# Fitting a nanobody to the strands and helices of RsfS

The surface this nanobody covered ran across several strands of its target and onto a neighboring helical stretch, mixing aromatic and aliphatic side chains with scattered acidic ones. The target was ribosomal silencing factor RsfS, from Pseudomonadota. Every structure here was computed, and so was every verdict on whether a change helped or hurt binding; nothing was measured.

Target sequence: MTNLSQAQQSVASPPPSASDLQLAEAGKLHALVMQSLDDDQAQEVVSIPLAGKSNIADFMVIASGRSTRQVASMAQKLAERIKEAGGSARIEGLTNADWVLIDAGDVIVHLFRPEVRSFYNLERMWAFGDAPEAPNA

Starting nanobody: QVQLVESGGGLVRTGGSLRLSCAASGSISSLSIMKWYRQAPGLQREWIATILSERLIFYASSVEGRFTGSRENEETVYLYLNNLEPEDTAVYYCEVVGGRYGERYWGQGTQVTVSS

This is the structural model for those sequences.
Amino acid sequence: MTNLSQAQQSVASPPPSASDLQLAEAGKLHALVMQSLDDDQAQEVVSIPLAGKSNIADFMVIASGRSTRQVASMAQKLAERIKEAGGSARIEGLTNADWVLIDAGDVIVHLFRPEVRSFYNLERMWAFGDAPEAPNA
Amino acid sequence: QVQLVESGGGLVRTGGSLRLSCAASGSISSLSIMKWYRQAPGLQREWIATILSERLIFYASSVEGRFTGSRENEETVYLYLNNLEPEDTAVYYCEVVGGRYGERYWGQGTQVTVSS
């Protein structure tokens, strides 16, 4: 047992939840997001690092749900799990849930129904340096 | 049906600034993607910026630091063009991608001309 354990004791005797330190380190919020989507059986999860592309976040994560109900449920559970871990998340698009955006600061999450995902094609926009197909007509 | 109207273009000298706006008429879903493009004579249309939300705005490297996008509400976005150079001369277009099937709507464009 070392004095380094004391940094984790700053929040008291109940295990101070890993939330205070878990989300402060790069990658921990991302890992929580990926685990949450996996726990809720999200499909075709794609993670796009934004280093070298934008300073606005560390990762853009895109995934599908099988129905608008699953998309909405995954979004709400993700936001709850982020909040429980000491973070915050803003959800947009929840009413229709064809596409839901969860802005968690360092990680941005997009949840789609599969057909809607293909029409928006966000993976290509972010992964290829945000060079979307321009209309040629 | 959604119609988009760009405005704010014009003639400006090198180093000058303009503010472009794109206003939608009609219903747009609360979550949509608004984008700016430009097309110079004889060239392919070039992506400039993607405005996903008030916070999430992404830029082409060719304009990053000089151009700033903003989204005022679901129906209106702006593009602030600063430190303009002659190579910025183009017709500037906005596009909205939204709705259940990612419907795409384009404006007619607004001409920006940068003189030496």

Numbering runs sequentially along each chain and follows no antibody scheme. A script chose the edits, and each candidate was built from and compared with the parent, meaning the best design up to that point.

## CDR2 and the target's loops

Following I33D and R55K, the binder was predicted to bind far more weakly. Binder I33, in CDR1, had rested against target W99 and Y120. Binder R55, in CDR2, had formed a salt bridge with target D103 and hydrogen bonds to the backbone of target I56 and G105. The candidate could not be placed reliably, so its contacts were unknown. Aspartate probably suited the aromatic patch poorly, and lysine keeps arginine's charge without its broad array of hydrogen-bond donors.

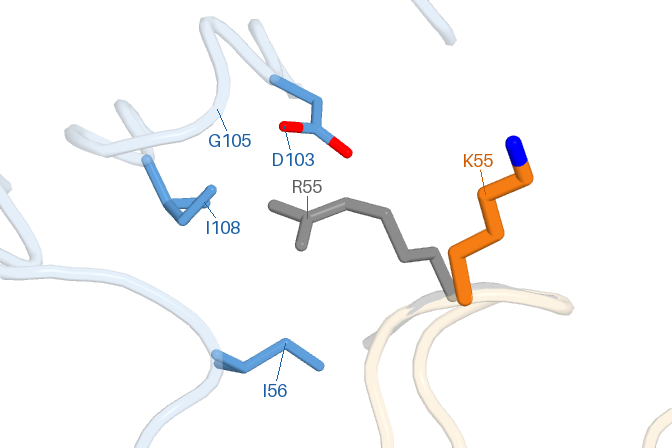
R55K laid onto the parent's pose near target I56, D103 and G105, with the old side chain gray, the new one orange and target residues blue. Here and below, any dashes link polar atoms that lie close in one sampled model; some don't hold up in repeat predictions, and the text doesn't count them.

For the R55T and F58S variant, predicted binding fell sharply, again without a dependable pose. Binder F58, also in CDR2, had nestled against target S54, I56 and W126. Two small polar residues plausibly gave up both that hydrophobic contact and the salt bridge.

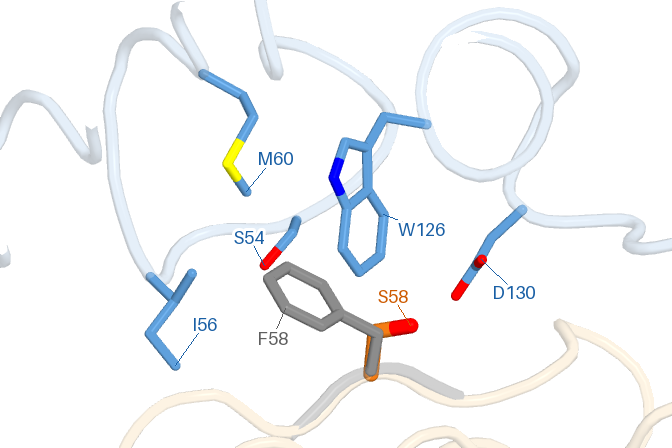
F58S laid onto the parent's pose, beside target S54, I56 and W126.

## CDR1, CDR3 and the aromatic patch

R100N with Y101R, both in CDR3, was computed to be unfavorable. Binder R100 had paired with target D98, although it also lay near the like charge of target R113. Asparagine only grazed target D98, V116 and F119, and the new arginine hardly reached target F119, where the tyrosine had packed. Binder L31 also lost contact with target V100 and L101. Losing a charge pair and an aromatic contact may have loosened the wider interface.

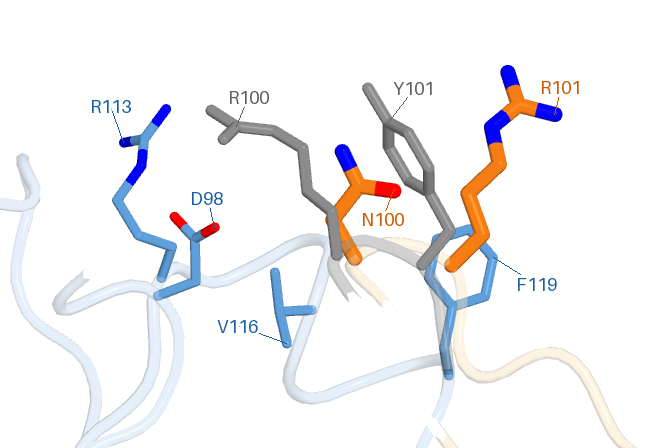
R100N and Y101R, with target D98, R113, V116 and F119.

With L31Q and Y101W, the binder was expected to hold much more weakly, and its position was uncertain. Binder L31, in CDR1, had covered target E92, G93, W99, V100 and L101. Glutamine may have been too polar for that largely hydrophobic spot, or tryptophan too bulky beside target F119.

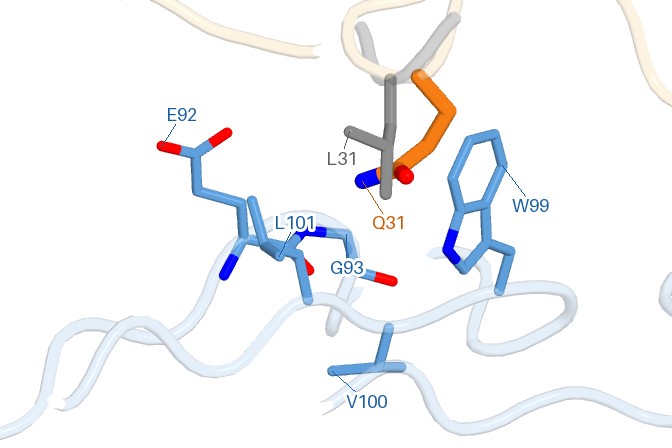
L31Q, with target E92, G93, W99, V100 and L101.

For L31I plus V97I, predicted binding grew stronger. Binder I31 kept the leucine's contacts except target L101, while I97, in CDR3, leaned on target Y120 as valine had. Framework Y37 lost its contact with target A134. Isoleucine's extra carbon might have fitted the tyrosine more snugly, but the contacts did not explain the gain. This candidate became the parent.

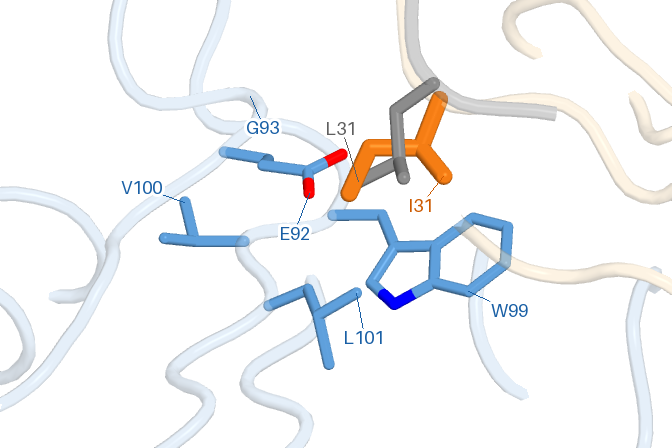
L31I, with target E92, G93, W99, V100 and L101.

I31L with G98V was favorable in the prediction. The restored binder leucine regained target L101 and kept E92 and W99, though not G93 or V100. Binder V98 only brushed target Y120, like the glycine before it, and binder L52 picked up target W99. Valine may have stiffened CDR3, though its effect was not separated from the reversion. The new parent differed from the start by V97I and G98V.

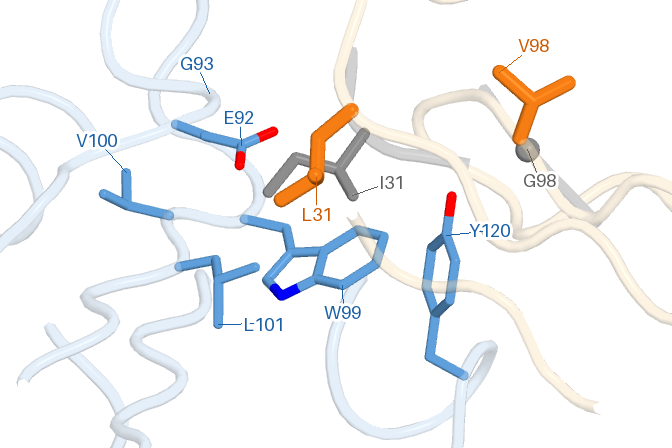
I31L and G98V, with target residues including W99, L101 and Y120.

After S32N and S53T, the binder was predicted to bind more strongly. Binder position 32, in CDR1, stayed at the fringe of target W99. In CDR2, S53 had skimmed target E92, whereas threonine settled against target L101. Its added methyl group offered a plausible reason for the gain, although asparagine could also have contributed. Both edits passed into the parent.

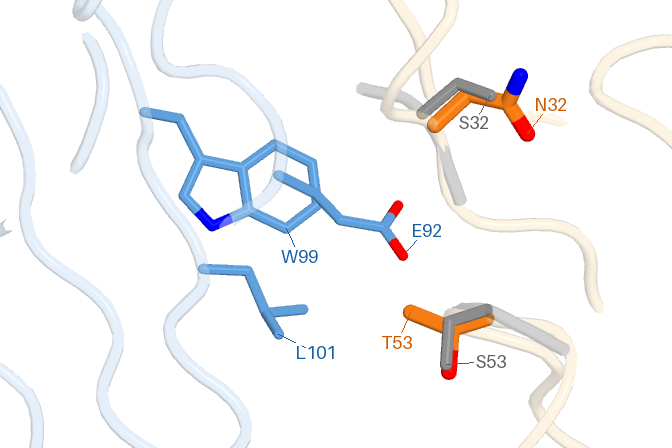
S53T and S32N, with target E92, W99 and L101.

## CDR2, CDR3 and the acidic residues

For the R55Q and Y101G variant, modelled binding dropped steeply and no convincing arrangement emerged. Glutamine can donate hydrogen bonds but cannot replace binder R55's salt bridge with target D103. Glycine, meanwhile, left no side chain to meet target F119. Either loss could have mattered.

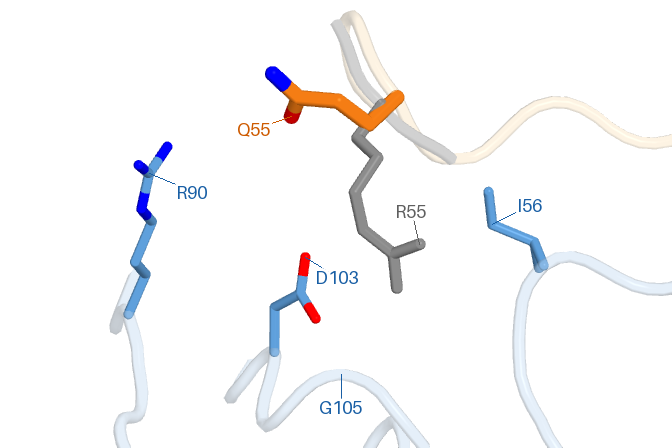
R55Q, with target I56, R90, D103 and G105.

L52R with R100K was computed to be strongly unfavorable, leaving the pose unresolved. In this parent, binder L52 lay against target L101, and binder R100 formed salt bridges with both target D98 and E115. The first edit put a charge at a hydrophobic contact. The second kept the charge, but lysine may have been less able to span two carboxylates.

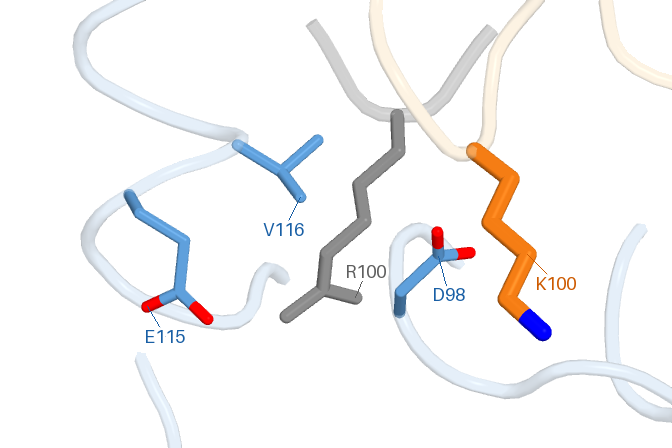
R100K, with target D98, E115 and V116.

Following F58A and G102L, predicted binding was much weaker. Binder A58 kept target W126 but lost S54 and I56. Leucine at CDR3 position 102 pressed on target F119, which glycine had scarcely touched. The pose shifted, and binder L52, R100 and Y101 lost their respective contacts with target L101, D98 and F119. A missing ring on one side and added bulk on the other may have tipped the nanobody.

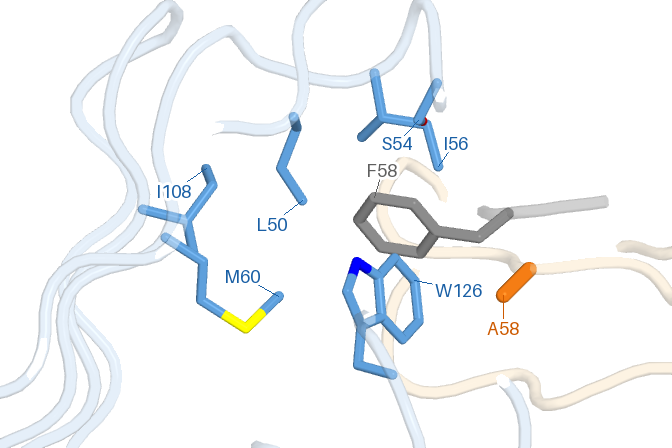
F58A, with target residues including S54, I56 and W126.

For R55K combined with L56W, expected binding shrank greatly, with no trustworthy placement. Binder L56 had fitted among target I56, L101, D103 and I108, where tryptophan may have been too large. Every replacement of binder R55 had now accompanied a large predicted loss. That suggested arginine's charge and shape both mattered, although it had never been changed alone.

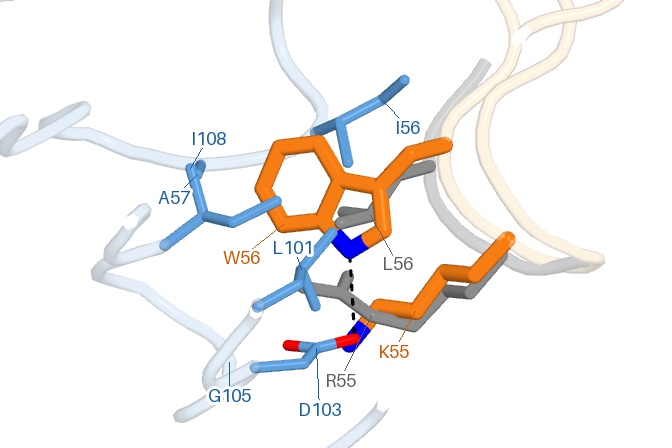
L56W and R55K, with target residues including I56, L101, D103 and I108.

## Around the strand face and the helical stretch

L31K with I97V was strongly unfavorable in the model. Binder K31 formed a salt bridge with target E92 and still touched W99 and L101, though no longer G93. Binder V97 kept target Y120, while binder R100 came near the positive charge of target R113. The new salt bridge may not have repaid the cost of stripping water from lysine, and the smaller valine may have added to the loss.

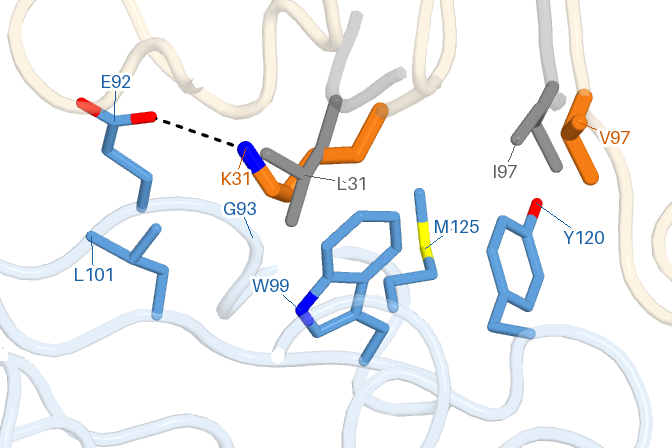
L31K and I97V, with target residues including E92, W99, L101 and Y120.

With G102S and R104Y, the binder was predicted to bind far less tightly. Binder R104, in CDR3, had made no lasting target contact. The tyrosine hydrogen-bonded to the backbone of target F119 and packed against that residue, as did binder S102 and I97. However, binder Y101 lost target F119 and binder R100 lost target D98. As with G102L, replacing the glycine may have rearranged the loop, trading established contacts for less useful ones.

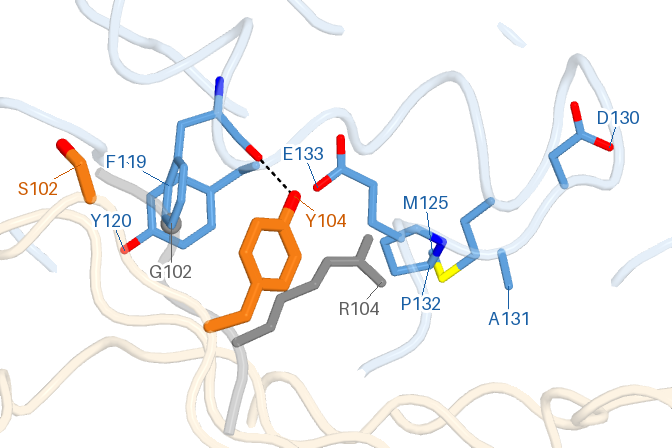
R104Y and G102S, with target residues including F119, Y120 and M125.

For the F58Y and Y101P variant, computed binding declined. Binder Y58 kept target S54, I56 and W126 and added M125, while proline still touched target F119. The contacts gave no clear explanation; a partly buried hydroxyl or proline's constraint on the loop was a possible cause.

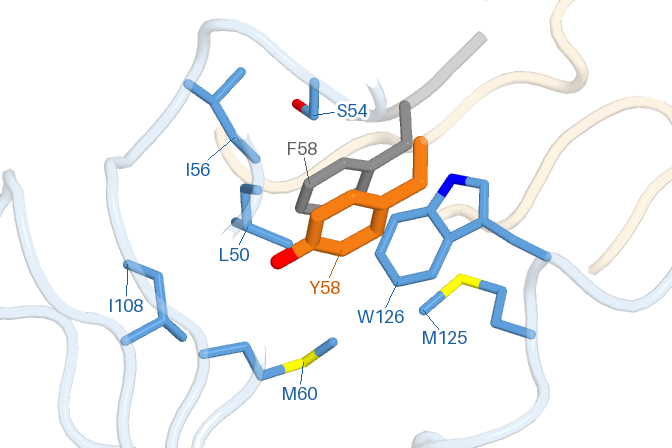
F58Y, with target residues including S54, I56, M125 and W126.

G99N with R104H was predicted to be highly unfavorable. Binder N99, in CDR3, preserved the glycine's backbone hydrogen bond to target Y120, and binder H104 merely grazed target F119. Little in these contacts accounted for so large a loss, though the loop may have relied on glycine's backbone freedom.

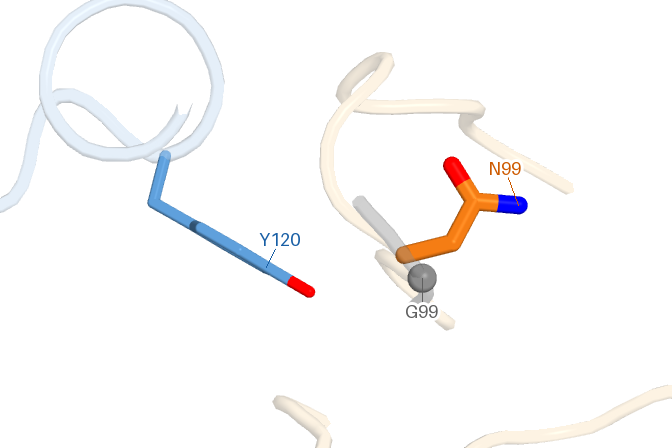
G99N, with target Y120.

Following L31Y and E95L, modelled binding was far weaker, and the nanobody had no well-defined position. Tyrosine may have crowded the spot that binder L31 filled beside target E92, G93, W99 and L101. Binder E95, at the base of CDR3, had no consistent target contact, so any effect of replacing it may have been indirect.

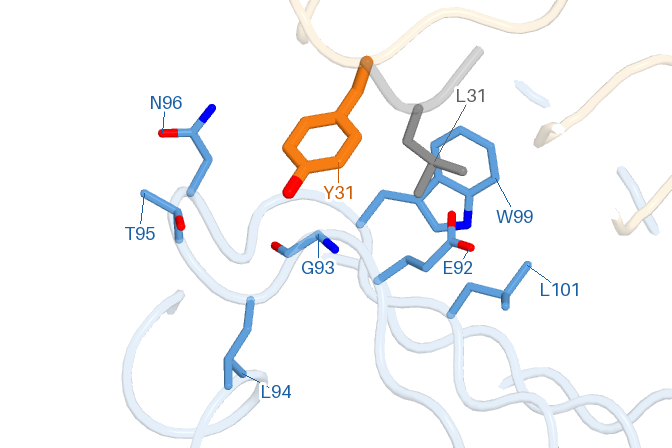
L31Y, with target residues including E92, G93, W99 and L101.

## The whole interface

The best design was the candidate that introduced S32N and S53T while inheriting V97I and G98V. It was predicted to bind far better than the starting nanobody, with a confidently modelled interface.

Final nanobody: QVQLVESGGGLVRTGGSLRLSCAASGSISSLNIMKWYRQAPGLQREWIATILTERLIFYASSVEGRFTGSRENEETVYLYLNNLEPEDTAVYYCEVIVGRYGERYWGQGTQVTVSS

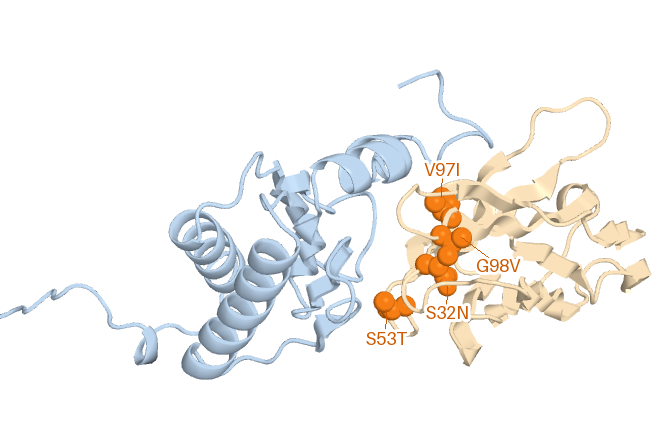
The final complex, with the target pale blue, the binder pale orange and side chains that differ from the start as orange spheres.

Because edits came in pairs, preferences at single positions remained inferences. The predictions favored modest aliphatic side chains against the target's strands: leucine at binder positions 31, 52 and 56, threonine at 53 beside target L101, and isoleucine at 33 against target W99 and Y120. Binder F58 supplied a ring for target I56 and W126. On the helical side, they favored binder I97 against target Y120, G99 for its backbone hydrogen bond, and Y101 against target F119. Binder N32 and V98 belonged to favored pairs despite little direct contact.

The target's acidic residues appeared best served by arginines, with binder R55 meeting D103 and the nearby backbone, and binder R100 spanning D98 and E115. The predictions argued against replacing either, even with lysine, against putting charges or large rings in the aliphatic positions, against shrinking binder F58, and against adding side chains at binder G99 or G102. They favored small refinements that left these anchors in place over new contacts that displaced them.